# Mutating a minibinder against a GntR-type domain

The target was an HTH gntR-type domain-containing protein from Enterocloster clostridioformis.

Target sequence: MKSIAKQRIDSIVYERLLENIKKGVWKSGDKLPSEPELSKQLSVSRASVRSALNKLKVIGLIEVRKGFLCVGRRGAF

Starting minibinder: GPLSPEERAARIREYRSQVNDIDSFAALVQRMLDQYVADGEVSPADAREQLERLRRNRQKVKRELREELEAALANQ

In silico complex, binder last:
């Protein structure tokens, strides 16, 4: 069973990345920092970044293109 | 070199944790969409479309995770 502290960190990373997309820091088609870069910038484990990125992929807000992560081309989403 | 049995088990355990996280998150999103429909904030048709996209994306992410695990176990 995953610890409550890990779940909170994963949620915080997810919400911060989501906020950047919603505020337009990253626009449709923009390249996102890589997992290692996000881990360093946010001072969190790569596992926590991967968890957050996987959630964003599941709802279609980001996708992988040509070996990098970018904001998805979902219309008005 | 080759992964020890303990290292292989850890990789499999992490994979299972990631899949469980995805499944739990998808269930949360579905519950949120159901509530938005009930509150009149999202039409039922829009919710069905979003749930179909959620299902496809969920399958794609799980496939990517499985492929990463298989590659890691094969690179011994």
């Amino acid at each position: 069973m995953k610890s409550i502290a890990k779940q909170r960190i994963d949620s915080i990373v997810y919400e911060r990345l989501l906020e950047n997309i919603k505020k337009g820091v990253w626009k449709s088609g923009d390249k996102l920092p890589s997992e290692p870069e996000l881990s360093k910038q946010l001072s969190v484990s790569r596992a926590s970044v991967r968890s957050a990125l996987n959630k964003l992929k599941v709802i279609g807000l980001i996708e992988v293109r040509k070996g990098f992560l970018c904001v998805g081309r979902r219309g008005a989403f | 070199g080759p992964l020890s049995p303990e290292e292989r088990a850890a990789r499999i355990r992490e994979y299972r944790s990631q899949v469980n996280d995805i499944d739990s998150f998808a269930a949360l999103v579905q519950r949120m969409l159901d509530q938005y429909v009930a509150d009149g904030e999202v039409s039922p048709a829009d919710a069905r479309e979003q749930l179909e996209r959620l299902r496809r994306n969920r399958q794609k992410v799980k496939r990517e995770l499985r492929e990463e695990l298989e590659a890691a176990l094969a690179n011994q």

All structures and binding effects described here were computed, and none were measured.

## Both binder helices and the target's C-terminal loop

Trial 1, D21K/L54M, left the modelled interface about level with the starting design, which remained the template, the best design so far. On binder helix 1, D21 had formed a salt bridge with target K2, whereas lysine only grazed target Q41. On helix 2, L54 had packed against target V58, whereas methionine met target I9. The binder had docked differently, so the tie said little about either residue in the original pose.

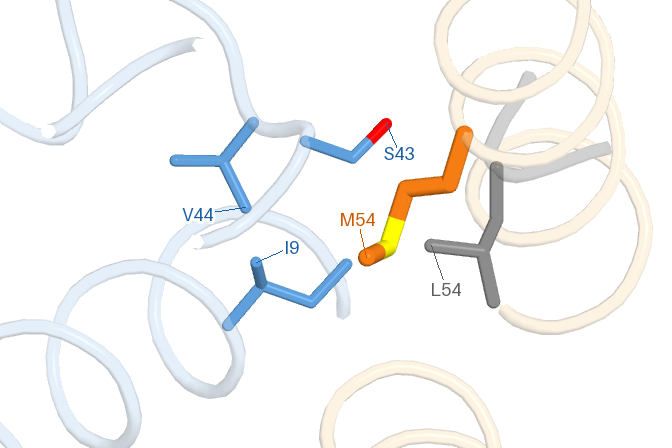
L54M near target I9, S43 and V44, with the old binder laid onto the new pose, the old side chain gray, the new one orange and target residues blue. Each close-up shows one of several predicted models, with close polar atoms joined by dashes; a bond that most other predictions lack is treated as absent in the text.

In trial 2, M32K/Q50M scored above the template and replaced it. Neither residue at binder position 32 held a steady target contact, nor had Q50. The new M50 packed against target F77, as L54 now did too. A flexible, nonpolar methionine suits an aromatic ring, a plausible source of the gain, although M32K was not tested separately.

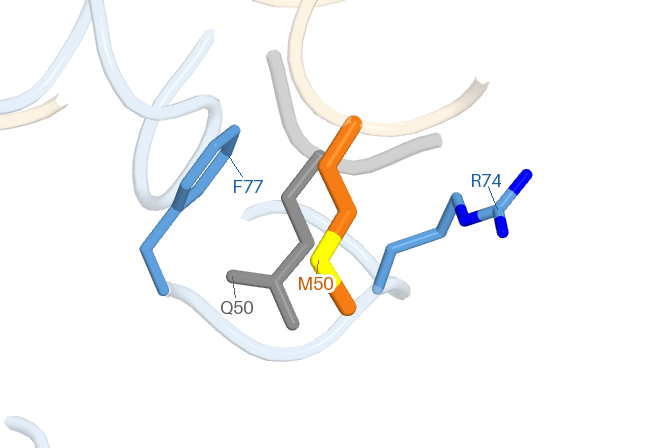
Q50M beside target R74 and F77.

## Along the target helix from A47 to I59

Trial 3 introduced F25Y/V61H, and the modelled interface deteriorated sharply. F25, on helix 1, had packed against target Y14, K55, V58 and I59. Tyrosine added a hydrogen bond to Y14 but lost V58. On helix 2, H61 hydrogen-bonded to target N54 and also gave up V58, while binder E64 lost its salt bridge to target K57. The new polar contacts apparently could not repay these losses.

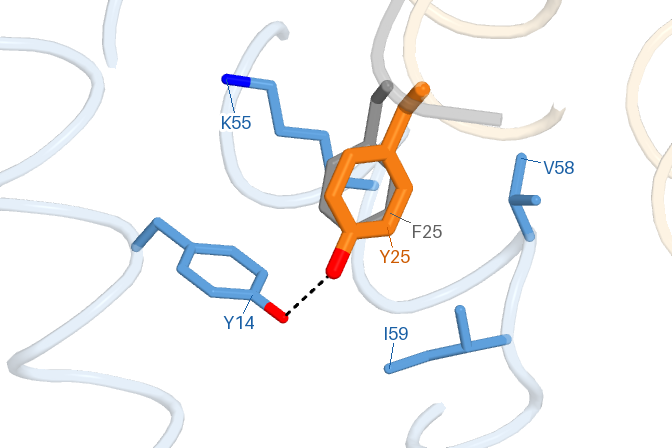
F25Y among target Y14, K55, V58 and I59.

E14R/N57G, in trial 4, was computed to be roughly neutral and was not kept. Arginine on helix 1 removed the E14 salt bridge to target R50. Glycine on helix 2 gave up the packing and backbone hydrogen bond that N57 had made with target V58, and binder L54 lost V58 too. The contacts did not explain why this cost so little.

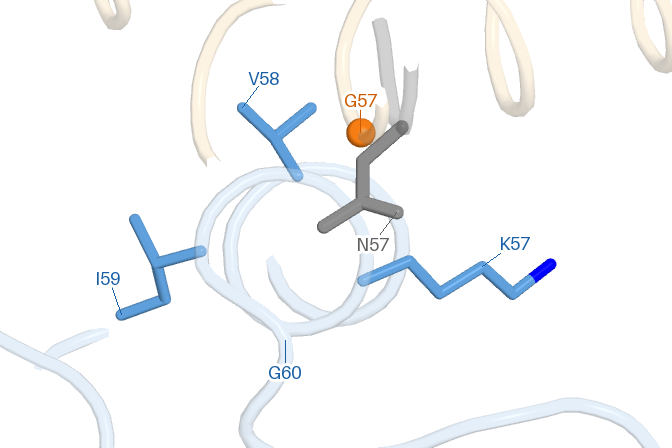
N57G opposite target K57, V58, I59 and G60.

With E14D/Q18M, trial 5 scored level with the template, which stayed. The shorter aspartate made no steady contact with target R50, but binder E68 gained a salt bridge to it. M18, on helix 1, packed on R50, which glutamine had only brushed. One acid may simply have stood in for another.

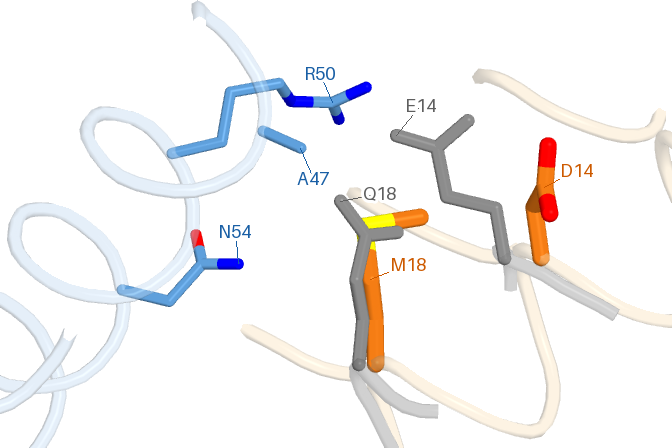
Q18M and E14D near target A47, R50 and N54.

Trial 6, F25M/V61F/E64R, was computed to be highly unfavorable. No reliable pose emerged, leaving only the old contacts to reason from. The mutations removed the ring at binder position 25, put a bulky one where V61 had fitted against target N54, K57 and V58, and reversed the charge facing target K57. Any of these could have been responsible.

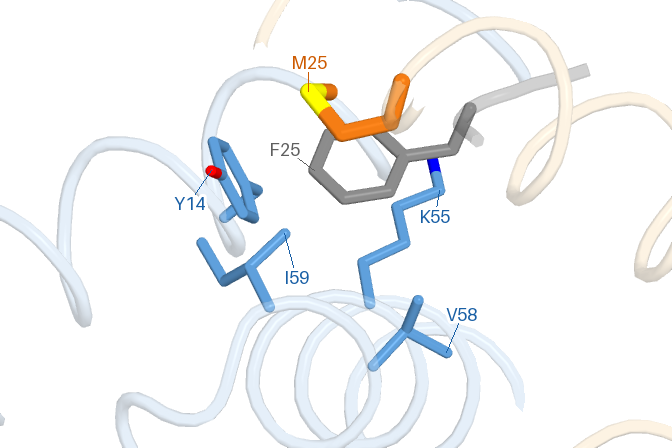
F25M with target Y14, K55, V58 and I59.

The V61T/L65M pair of trial 7 made no appreciable difference to the modelled interface and was set aside. Threonine, close to valine in shape, retained the packing on target N54, K57 and V58. Further along helix 2, M65 packed on N54, which leucine had scarcely reached, but the added contact brought no evident benefit.

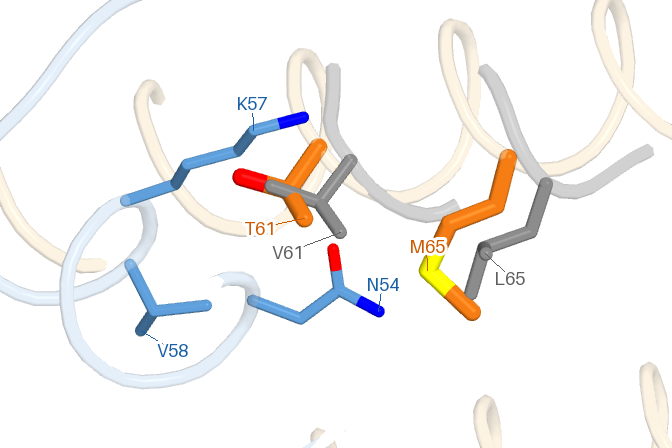
V61T and L65M against target N54, K57 and V58.

## Polar contacts and neighboring hydrophobic patches

In trial 8, D21E/M50E/R53E scored far below the template. The binder could not be placed with confidence. Although glutamate at 53 might have relieved repulsion between binder R53 and target R74, another glutamate replaced the methionine on target F77, and the acid paired with target K2 grew longer. Charge beside the F77 ring was one possible cause.

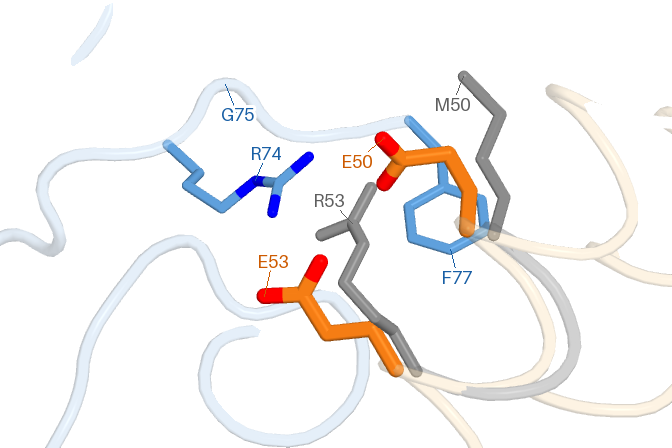
M50E and R53E near target R74, G75 and F77, with the variant laid onto the template's pose.

Trial 9 made R13A/V61T/L65D; the modelled interface improved, and this became the template. Binder position 13 had no steady contact before or after, and T61 packed on target N54 and K57 but no longer V58. D65 accepted a hydrogen bond from target N54, while binder Q18 gained hydrogen bonds to N54 and the target A47 backbone. These apparently outweighed the loss of binder E14's bridge to target R50 and binder I22's packing on V58. Since V61T had been part of a neutral pair, the polar network around D65 was an attractive explanation, though R13A could have contributed.

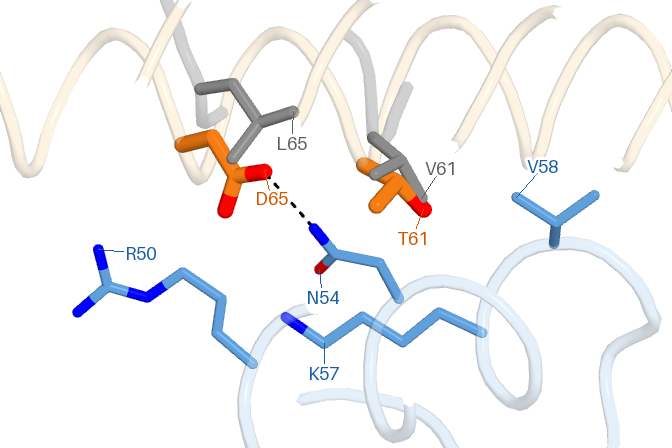
V61T and L65D with target R50, N54, K57 and V58.

D21A/F25D/K60V proved strongly unfavorable in the calculations for trial 10, which gave no dependable pose. Alanine could make neither D21's salt bridge to target K2 nor its hydrogen bond to target S51, and aspartate put a charge where F25 had covered a largely nonpolar patch. Binder K60 had only grazed target V64, making its replacement a less likely cause.

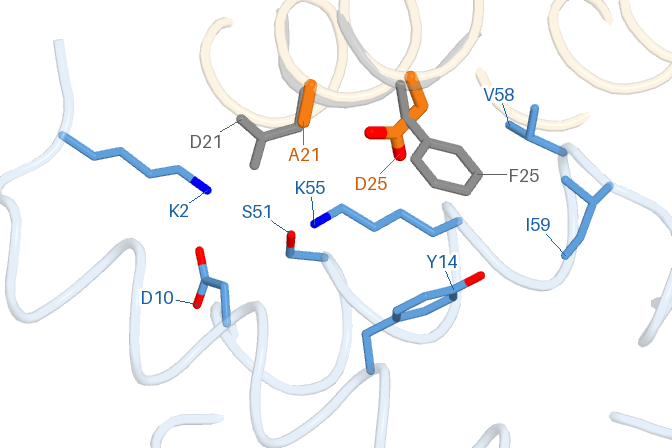
F25D and D21A near target K2, D10, Y14, S51, K55, V58 and I59, with the variant laid onto the template's pose.

For I22F/N57H in trial 11, the modelled interface deteriorated severely, and the docking became uncertain. Binder I22 had rested on target N54, and binder N57 against target V58. Both gave way to rings. Because glycine at 57 had been tolerated, crowding seemed likelier than the loss of asparagine's hydrogen bond.

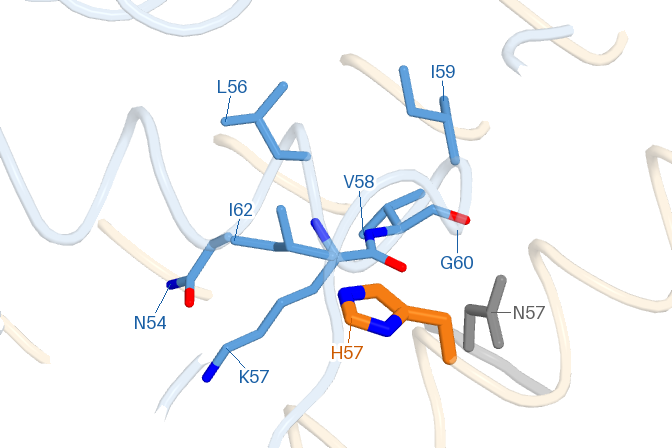
N57H near target N54, K57, V58, I59 and G60, with the variant laid onto the template's pose.

Trial 12, F25K/L54I/R58M, fell far below the template in predicted binding, with no trustworthy pose. Lysine put a positive charge into the F25 site, beside target K55. Isoleucine changed the branching of binder L54, which had packed on target V58 and F77, while binder R58 had barely reached the target. The charge at 25 was the most obvious suspect.

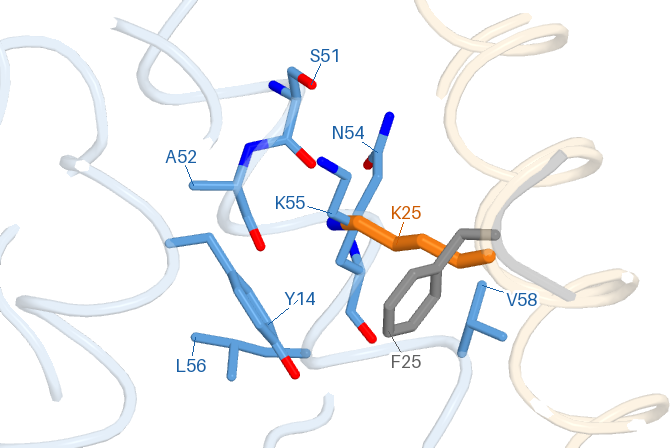
F25K near target Y14, N54, K55 and V58, with the variant laid onto the template's pose.

In trial 13, the helix 1 mutations I22V/F25W/V29I were computed to be unfavorable. V22 still packed on target N54, and I29 retained valine's contacts with target I59 and F77. W25 kept phenylalanine's partners and added a hydrogen bond to the target K55 backbone, but binder D21 lost its bond to target S51. The larger ring may have nudged the helix out of position.

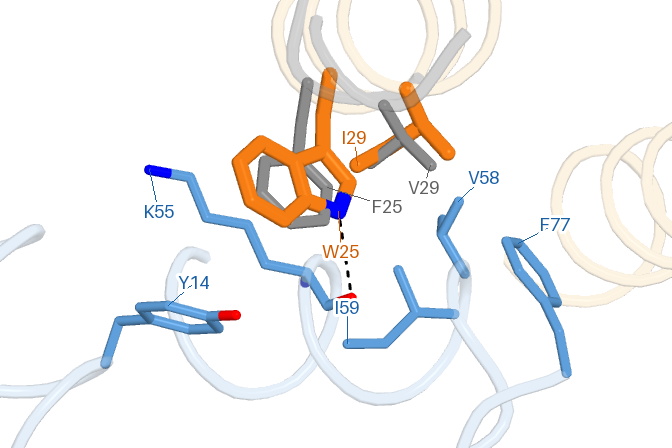
F25W and V29I against target Y14, K55, V58, I59 and F77.

## Helix 1 beyond the contact face

E6A/Y36A scored above the template in trial 14 and was carried forward. Neither helix 1 position had a steady target contact before or after, so the contacts did not account for the gain. Alanine favors helices and might have steadied the binder's fold.

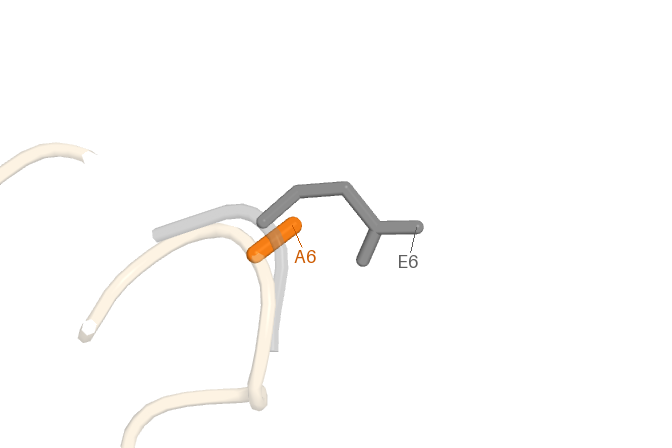
E6A, with no target residue close enough to be drawn.

## Helix 2 and its partners on helix 1

Trial 15 tested R53N/T61I, and the modelled interface deteriorated. Binder R53, despite lying near the like-charged target R74, had packed on target F77 and hydrogen-bonded to the target G75 backbone. The shorter asparagine only brushed F77. I61 gained packing on target V58, but binder Q18 lost its bond to target N54, binder L54 lost F77, and binder E64 lost target K57. The extra nonpolar contact seemed a poor exchange.

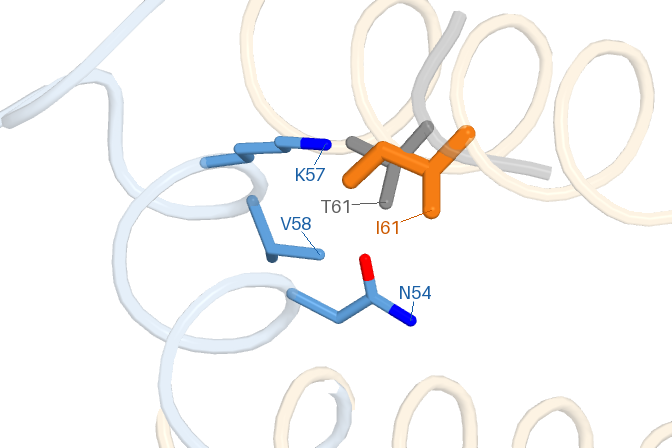
T61I against target N54, K57 and V58.

M50Q/L54R/E68D, in trial 16, was computed to be very unfavorable. The binder shifted to another pose, with Q50 on target A5 and K6, and R54 on target I9 near the positive K6. D68 had no steady contact, whereas E68 had bridged to target R50. Making both 50 and 54 polar probably undid the hydrophobic grip on target F77 and V58.

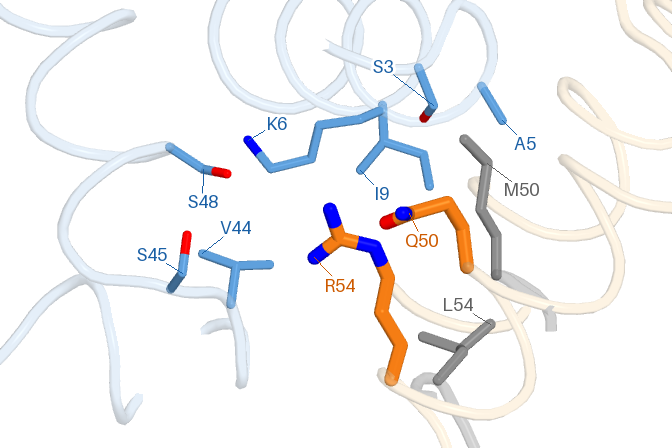
L54R and M50Q near target A5, K6 and I9, with the old binder laid onto the new pose.

Trial 17's R53W/R58F scored well below the template, a large drop that left no credible pose. Tryptophan replaced the flexible arginine that had reached target G75 and F77, and phenylalanine replaced one that had just touched target V58. The rigid rings may not have fitted there.

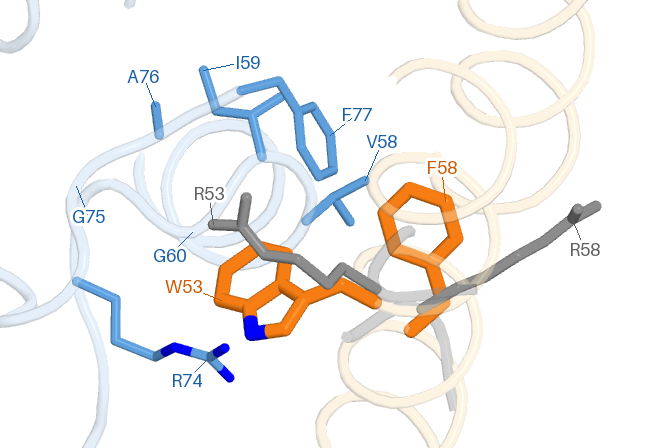
R53W and R58F near target V58, I59, G75 and F77, with the variant laid onto the template's pose.

With F25Y/N57Y in trial 18, the modelled interface deteriorated greatly and no pose was convincing. Both original residues had contacted target V58. A hydroxyl in the F25 site and a large ring at binder position 57 each echoed an earlier setback, but their effects could not be separated.

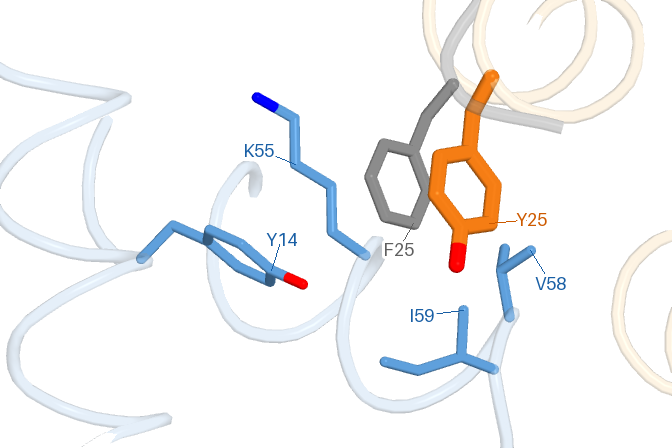
F25Y among target Y14, K55, V58 and I59, with the variant laid onto the template's pose.

Trial 19, D21E/R53K/E64L, was computed to be heavily unfavorable, again without a reliable pose. The first two mutations preserved charge but altered reach, toward target K2 and S51 and toward target G75, respectively. Leucine could not form binder E64's salt bridge to target K57. Side-chain geometry, the lost bridge or both may have mattered.

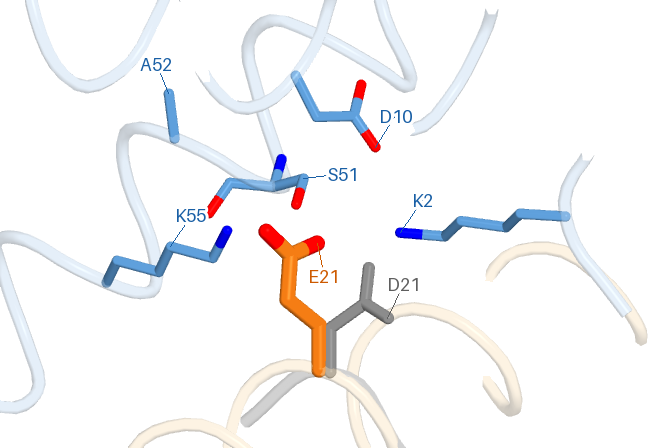
D21E near target K2, D10, S51, A52 and K55, with the variant laid onto the template's pose.

## What the predictions favor for this target

The best design came from trial 14 and carried E6A/R13A/M32K/Y36A/Q50M/V61T/L65D. It scored far above the start, with a confidently modelled interface.

Final sequence: GPLSPAERAARIAEYRSQVNDIDSFAALVQRKLDQAVADGEVSPADAREMLERLRRNRQKTKREDREELEAALANQ

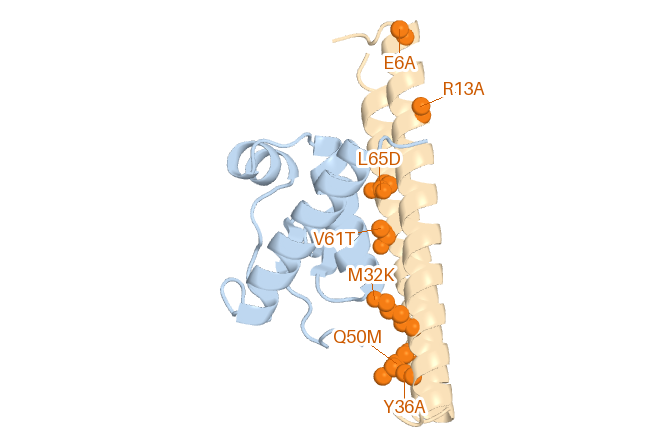
The final complex, with the target pale blue, the binder pale orange and side chains that differ from the start as orange spheres.

Every trial combined mutations, so preferences at single positions remain inferences. The predictions favor phenylalanine at binder position 25, against target Y14, K55, V58 and I59. Every variant replacing it scored lower, the one with tryptophan less severely. They also favor nonpolar side chains around target F77, supplied by binder V29, M50 and L54, with R53 reaching over to the target G75 backbone.

Around target N54, the favored arrangement has hydrogen bonds from binder Q18 and D65, with packing from I22 and a compact T61. Binder acids meet the target's positive charges, D21 with K2, E64 with K57 and E68 with R50, although the bridge from binder E14 appeared dispensable. Binder position 57 seems to need a modest side chain at most.

The predictions argue against charge at binder positions 25, 50 and 54, and against rings at 22, 53, 57, 58 and 61. They also caution against trading established packing for a new hydrogen bond, or removing R53 merely because it lies near a like charge.